# A nanobody interface with a RelE/ParE family toxin

A surface that mixes charged and nonpolar side chains sets a binder two tasks at once. It has to cover the nonpolar groups with side chains of a matching shape, and it has to do so without taking the neighboring charges out of water and leaving them unpaired. The site considered here, on a type II toxin-antitoxin system RelE/ParE family toxin from Bilophila, is such a surface. It is largely helical, with arginines and lysines lying among aliphatic residues and tryptophan.

Target sequence: MSADQYYKVNWLRLALRDMREIATYIAQDSPKAGKAVVERIWQEGQRLCSLADRGRPGRVPGTRELVLDGLPYFLAYRVKGRTVQILRVIHTSRQWPLQ

Starting nanobody (VHH): QVQLVESGGGSVQAGGSLRLSCAASGNISSIKAMGWFRQAPGKEREGVAALITGSGSTYYADSVKGRFTVSLDNAKNTVYLQMNSLKPEDTALYYCAASDNDPEVLFTYPFIYEYWGQGTQVTVSA

Predicted structure:
């Protein structure tokens, strides 16, 4: 059993701003729900530190996509060396890749 | 791990100033952000200010912009919160927090911060 297959998880600026937009949108109806969804997305992204291959090959070459069970979002990310770079947090109904 | 110890709290009249300090120790090489939260009686803990240790970038809640300044002394691994023009509404228990991640625009979310101090009380009388 390997104990030491950890990647550093790095949320890029655009992904953090996607999260803020999601929080703001949901909070219009329920501030608690907005915080909870963003916290859940954060937790799932952090899990990529030990599960970097969990996502499927992404629509953008060189990326992977992790669909978040029970949420209408996926993470677009890439692996560079020992770092998972989370690029975007995208609603599953939105067109991707974006312009 | 990482330990955070706040100091500098106290009582002051409205319009006064205080400077809070937060000394970080332990395995601090991974810390990318340090910030301040506060919690008034009967209210939720709210983000006040944050500083990104690498770039020196700072973020402030709207309620404190222009009055509070966060800064870092790298040599002492200590972050400061200079609080000027204090109001009774600023009365709260102030917590220092630190994260291995750059929170950027999400600086007000407590779940991003892995390390927390015990808090220091600030009381502002009318």
């Amino acid at each position: 059993m390997s104990a030491d297959q950890y990647y550093k998880v790095n949320w890029l600026r655009l992904a953090l701003r996607d999260m803020r937009e999601i929080a703001t949108y949901i909070a219009q109806d329920s501030p608690k729900a907005g915080k909870a969804v963003v916290e859940r997305i954060w937790q799932e992204g952090q899990r990529l530190c030990s599960l970097a291959d969990r996502g499927r090959p992404g629509r953008v070459p060189g990326t992977r996509e992790l669909v978040l069970d029970g949420l209408p979002y996926f993470l677009a990310y890439r692996v560079k060396g020992r770092t998972v770079q989370i690029l975007r947090v995208i609603h599953t109904s939105r067109q991707w890749p974006l312009q | 791990q990482v330990q955070l110890v706040e100091s500098g709290g106290g009582s002051v009249q409205a319009g006064g100033s205080l400077r809070l300090s937060c000394a970080a120790s332990g395995n601090i090489s991974s810390i990318k952000a340090m910030g301040w939260f506060r919690q008034a009686p009967g209210k939720e803990r709210e983000g006040v200010a944050a500083l990104i240790t690498g770039s020196g970038s700072t973020y402030y809640a709207d309620s404190v912009k222009g009055r509070f300044t966060v800064s870092l002394d790298n040599a002492k691994n200590t972050v400061y919160l200079q609080m000027n023009s204090l109001k009774p509404e600023d009365t709260a228990l102030y917590y220092c927090a630190a994260s291995d991640n750059d929170p950027e625009v999400l600086f007000t979310y407590p779940f991003i911060y892995e390390y927390w101090g015990q808090g220091t009380q600030v009381t502002v009388s009318a």

Residues are numbered sequentially along each chain, without an antibody numbering scheme. All structures are models, and each gain, loss or lack of change in binding is computed rather than measured.

The starting nanobody meets the target through CDR3. Binder residues E104, V105 and L106 lie along the target helix running from R13 to R20, while binder residues N101, Y109, F111 and I112 cover the target's K35, V38, E39 and W42. Each mutant carries one CDR3 substitution and is compared with the reference, the best design up to that point.

## The K35 to W42 helix

I to P at position 112 is predicted to impair binding. Proline still rests against the target's W42, as isoleucine does, but elsewhere the binder's V105 loses touch with the target's R17. The proline ring restricts the backbone and may shift the loop enough to be felt at a distance.

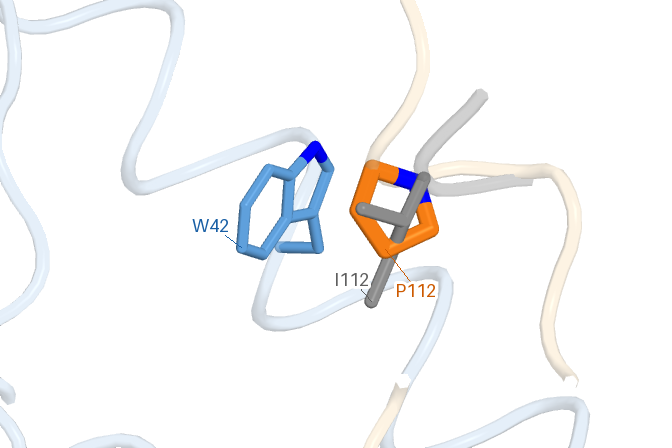
I to P at position 112 beside target W42, with the old side chain in gray, the new one in orange and target residues in blue. Dashes in these pictures mark polar contacts in a single prediction; the description keeps to bonds found in a majority of the models.

With Y to N at position 109, computed binding goes down sharply. The tyrosine lies against the target's K35, whereas the mutant cannot be placed on the target with confidence. An aromatic ring can cover the hydrocarbon stem of a lysine, and asparagine is probably too short and polar to do so.

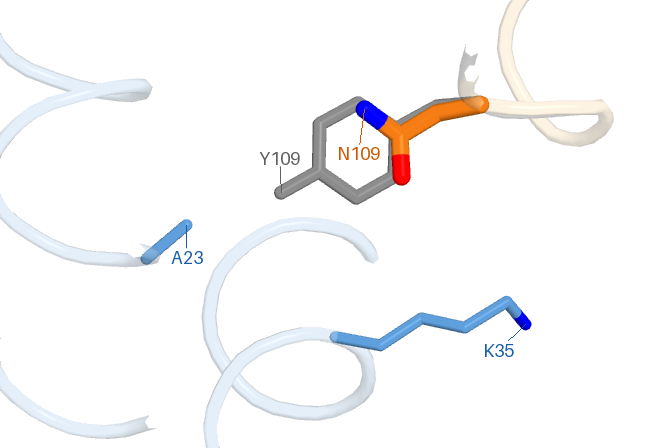
Y to N at position 109, laid onto the reference pose, with target A23 and K35.

P to H at position 110 is predicted to be advantageous, and this mutant becomes the reference. The proline has no persistent contact with the target, and histidine only grazes the target's K35 and E39. Such light contact explains little. A polar side chain may suit these charged neighbors, or removing proline may let the loop settle differently.

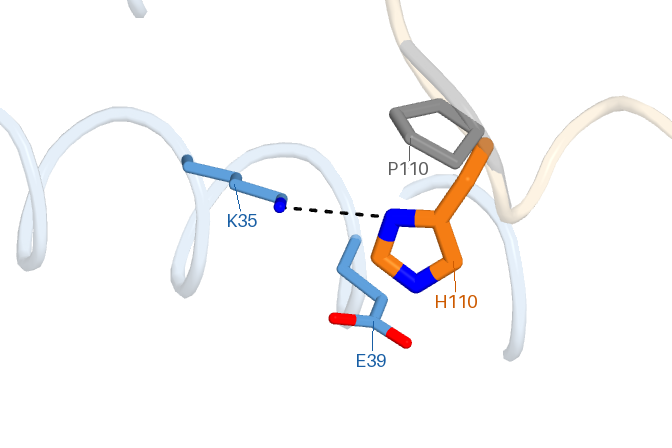
P to H at position 110, with target K35 and E39.

## Around W42 and the neighboring helix faces

The mutant with N to L at position 101 is predicted to bind much more weakly. Asparagine sits against the target's W42, and with leucine the model finds no reliable binding mode. A nonpolar residue might seem a natural partner for tryptophan, but this spot appears to need a polar amide or an unbranched stem.

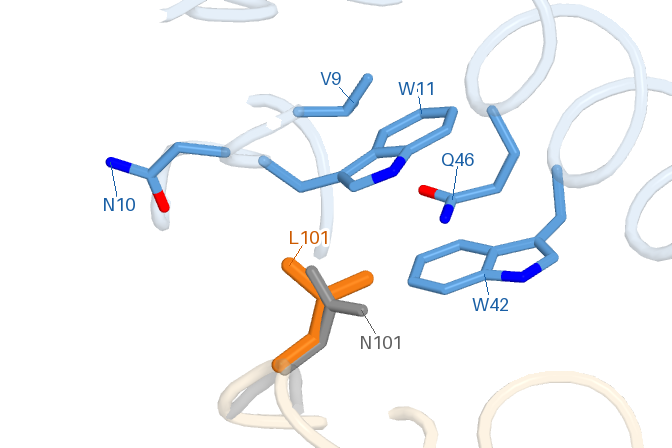
N to L at position 101, laid onto the reference pose, with target V9, N10, W11, W42 and Q46.

Y to F at position 109 makes computed binding go down. In the current reference, the tyrosine touches the target's K35 and V38. Phenylalanine keeps both and also reaches the target's A23, so the contacts do not explain the loss. Taken with the asparagine result, this suggests that the ring does much of the work and that the hydroxyl also matters, perhaps by suiting a partly solvated edge.

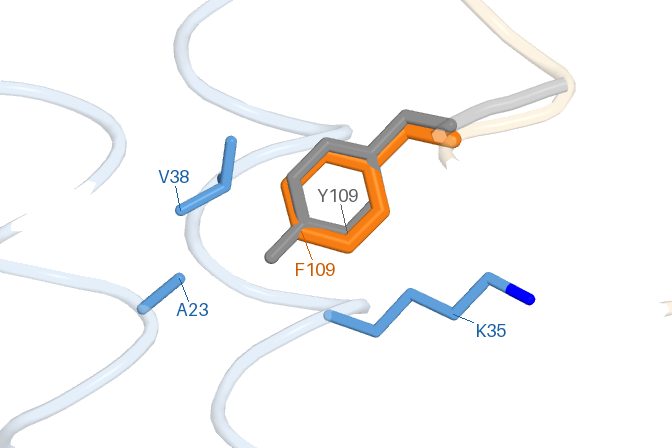
Y to F at position 109, with target A23, K35 and V38.

D to W at position 102 is predicted to be very damaging. Both side chains merely brush the target's L16, so the large indole gains no real packing. The cause is not evident from the contacts, though aspartate may help shape the loop or complement the positive charge of the site.

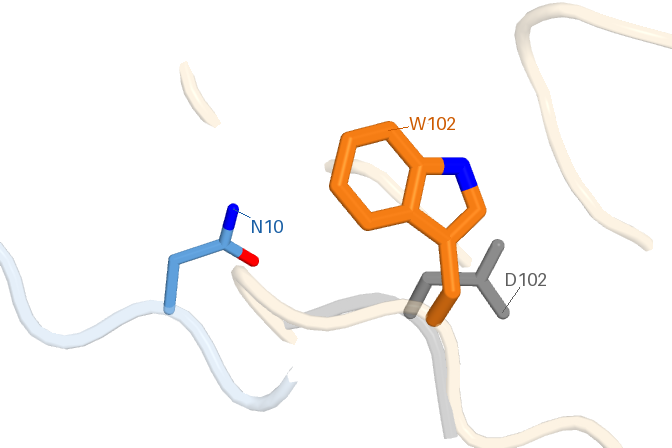
D to W at position 102, with target N10.

Computed binding goes down steeply with F to E at position 111. The phenylalanine nestles among the target's V38, E39 and W42, and its backbone forms a hydrogen bond to W42. The mutant has no dependable placement. Glutamate would put a charge against nonpolar surface and next to the like charge of E39, both likely to be costly.

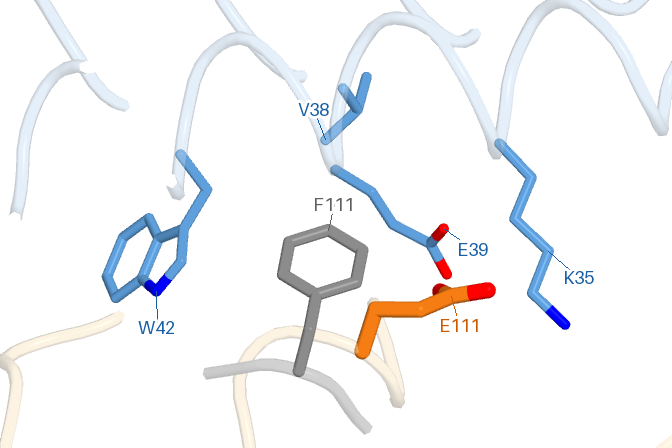
F to E at position 111, with target K35, V38, E39 and W42.

L to Y at position 106 is predicted to impair binding severely. Leucine fits against the target's L16, M19 and the stem of R20, while the tyrosine mutant yields no trustworthy complex. This patch seems to suit a compact aliphatic group, with too little room for a long, rigid ring ending in a hydroxyl.

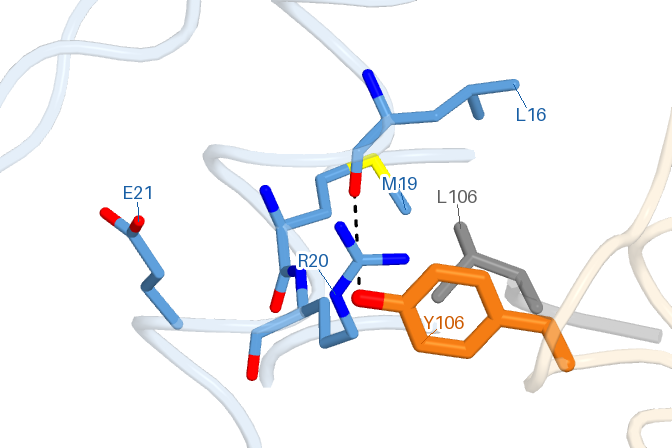
L to Y at position 106, with target L16, M19, R20 and E21.

## The V38, E39 and W42 patch

After I to G at position 112, the nanobody is predicted to bind far more weakly. Isoleucine leans on the target's W42, and without it the position of the binder becomes uncertain. Glycine offers no side chain to cover the indole and also loosens the backbone, either of which could contribute.

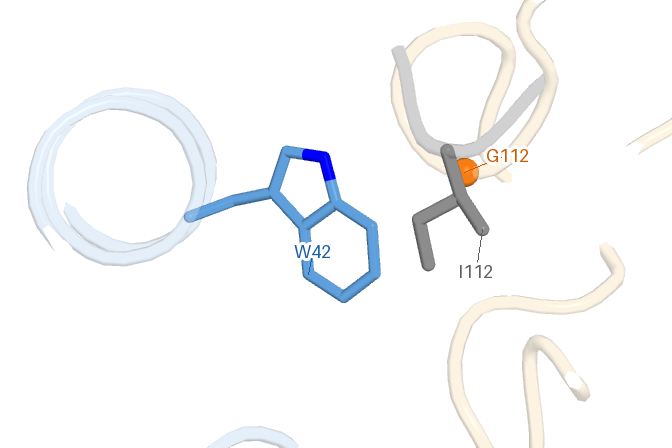
I to G at position 112, laid onto the reference pose, with target W42.

F to N at position 111 is predicted to be highly damaging. The ring that covers the target's V38, E39 and W42 is gone, and no convincing bound arrangement emerges. Asparagine is neutral, so charge repulsion cannot be the only problem at this position. The loss of a broad nonpolar face is the more likely common cause.

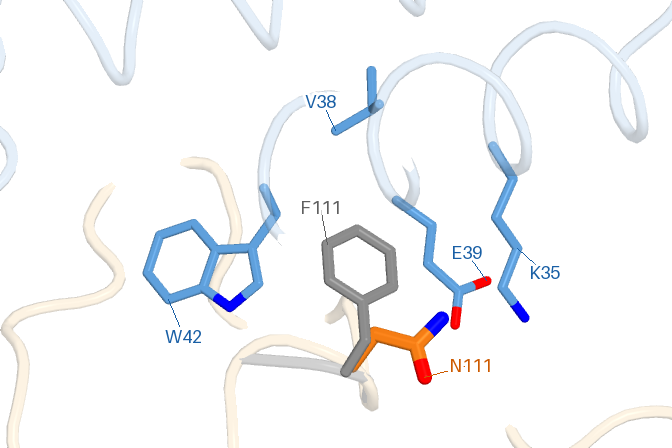
F to N at position 111, laid onto the reference pose, with target K35, V38, E39 and W42.

For I to A at position 112, computed binding again goes down a long way. In place of the isoleucine contact with the target's W42, the model gives no secure pose. Alanine is less flexible than glycine yet also fares badly, which points to side-chain bulk. Proline, which keeps the contact and costs less, fits this reading.

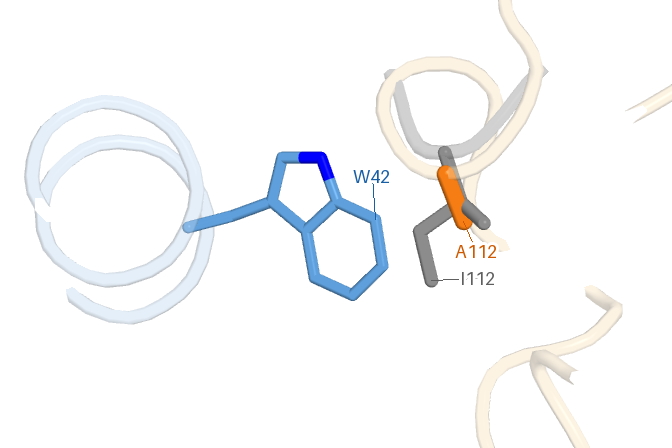
I to A at position 112, with target W42.

F to V at position 111 is predicted to impair binding greatly. Valine preserves the contacts with the target's E39 and W42, along with the backbone hydrogen bond, but no longer reaches the target's V38. Nonpolar character alone appears insufficient, and the patch probably needs the reach and flat face of the ring.

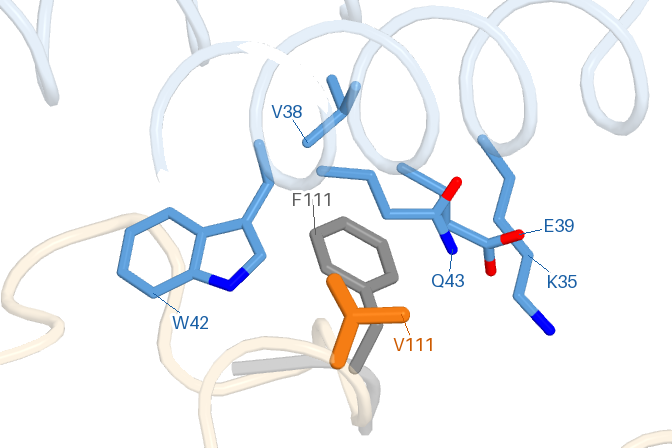
F to V at position 111, with target K35, V38, E39, W42 and Q43.

## The W11 strand and the adjoining surface

With N to Q at position 101, the nanobody is predicted to bind more tightly, and the substitution joins H110 in the reference. Glutamine retains the contact with the target's W42, adds packing against the target's W11 and forms a hydrogen bond to the W11 backbone. The extra methylene seems to bring the amide within reach of the strand. Leucine, tried earlier, has no side-chain group able to make such a bond.

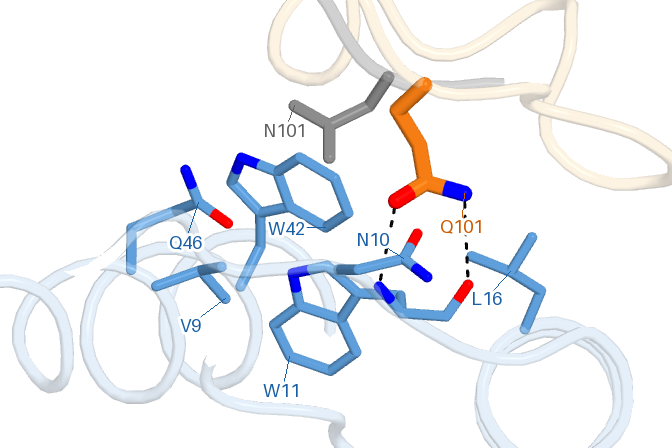
N to Q at position 101, with target V9, N10, W11, L16, W42 and Q46.

D to Y at position 102 sends computed binding down markedly. Like aspartate, tyrosine only skims the target's L16. Farther along the loop, the binder's E104 loses its salt bridge to the target's R17, and the binder's V105 loses its packing on the same arginine. Since both aromatic substitutions fare poorly, the small, acidic D102 may serve mainly to support the loop.

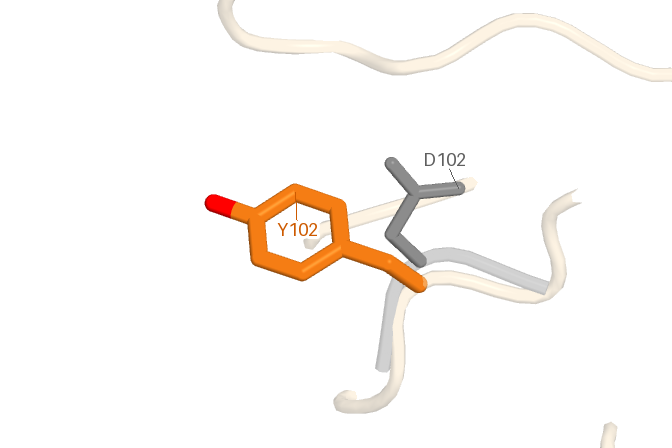
D to Y at position 102, with no target residue close enough to be drawn.

The mutant with F to A at position 111 is predicted to bind much more weakly. A methyl group cannot span the target's V38, E39 and W42 as the ring does, and the complex is no longer modelled with confidence. Charged, polar and smaller nonpolar replacements all lose heavily, marking F111 as a likely anchor.

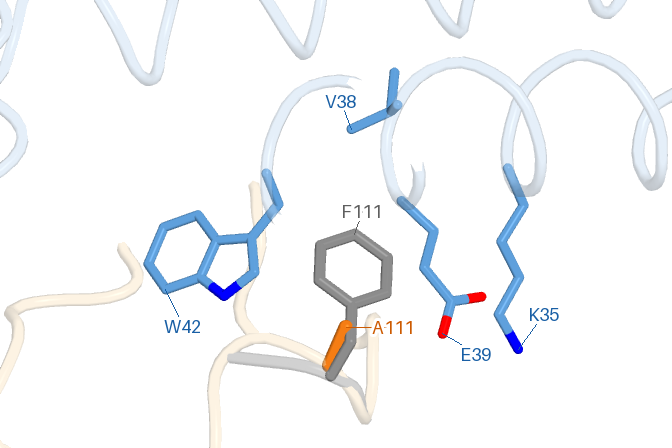
F to A at position 111, laid onto the reference pose, with target K35, V38, E39 and W42.

## The charged rim at R20 and K8

T to E at position 108 is predicted to improve binding, and the reference now carries Q101, E108 and H110. Threonine makes no lasting contact, whereas glutamate forms a salt bridge with the target's R20. The binder's V105 and L106 already lie against this arginine, so the longer, acidic side chain plausibly completes its surroundings by pairing with the charged tip.

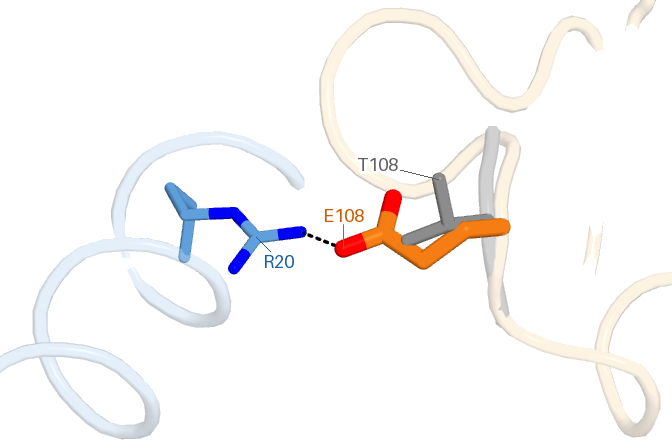
T to E at position 108, with target R20.

D to L at position 100 is predicted to be tolerated, with computed binding about unchanged, and the reference keeps its aspartate. That residue has only a marginal contact with the target's K8, and leucine has no consistent partner at all. Being near a lysine seems to count for little without a well-formed ion pair.

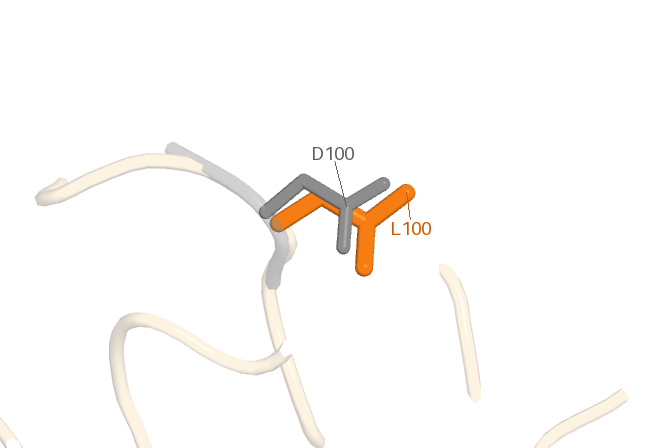
D to L at position 100, with no target residue close enough to be drawn.

With E to G at position 108, computed binding goes down substantially, so glutamate stays. The salt bridge to the target's R20 disappears, and the binder's Q101 also slips away from the target's W42. This supports the value of the ion pair, although the added flexibility of glycine may disturb the wider loop as well.

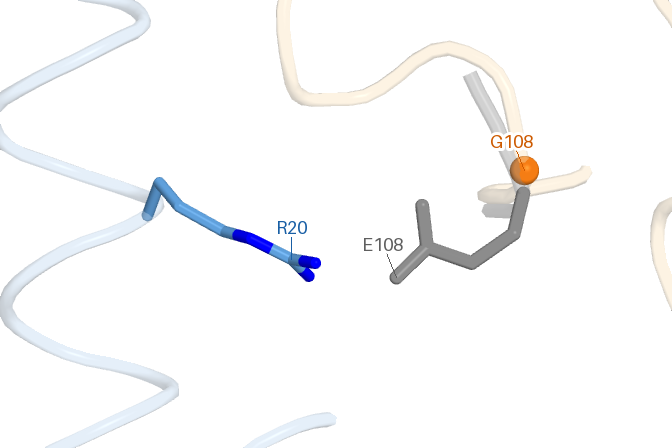
E to G at position 108, with target R20.

## The resulting complex

The best design overall combines P to H at position 110, N to Q at position 101 and T to E at position 108. It is predicted to bind much more tightly than the starting nanobody, with a confidently modelled interface.

Final sequence: QVQLVESGGGSVQAGGSLRLSCAASGNISSIKAMGWFRQAPGKEREGVAALITGSGSTYYADSVKGRFTVSLDNAKNTVYLQMNSLKPEDTALYYCAASDQDPEVLFEYHFIYEYWGQGTQVTVSA

Outside CDR3, the binder's framework residue E44 forms a salt bridge with the target's K35, and the binder's CDR1 residue K32 sits near the like charge of the target's K8. Neither binder position is tested by a mutant.

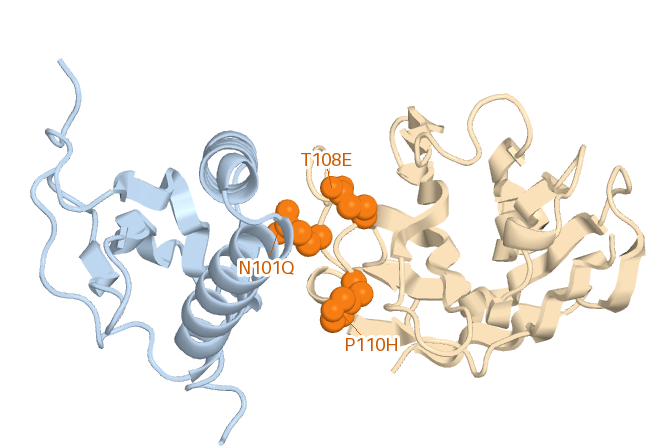
The whole final complex, with the target in pale blue, the binder in pale orange and the side chains that differ from the start as orange spheres.

## What this target asks of a binder

The predictions favor a closely fitted nonpolar core. Binder position 111 needs a broad ring such as phenylalanine over the target's V38, E39 and W42, with a bulky aliphatic residue at 112 also covering W42. Leucine suits position 106 against the target's L16, M19 and R20. At 109, tyrosine is preferred to phenylalanine, and in the final model it touches the target's R20, K35 and V38.

Around that core, the predictions favor polar groups long enough to reach a definite partner: glutamine at 101 for the target's W11 backbone, and glutamate at 108 for its R20. The binder's E104 pairs with the target's R13 and R17, and its V105 packs against R17 and R20, though neither is varied here. Histidine is favored over proline at 110 for reasons the contacts leave open, and position 100 accepts aspartate or leucine.

The substitutions to avoid, by these predictions, are smaller or polar residues at 111, glycine, alanine or proline at 112, asparagine at 109, leucine at 101 and glycine at 108. Added aromatic bulk is also disfavored, both at 106 and at 102, where the aspartate appears to matter despite scarcely meeting the target.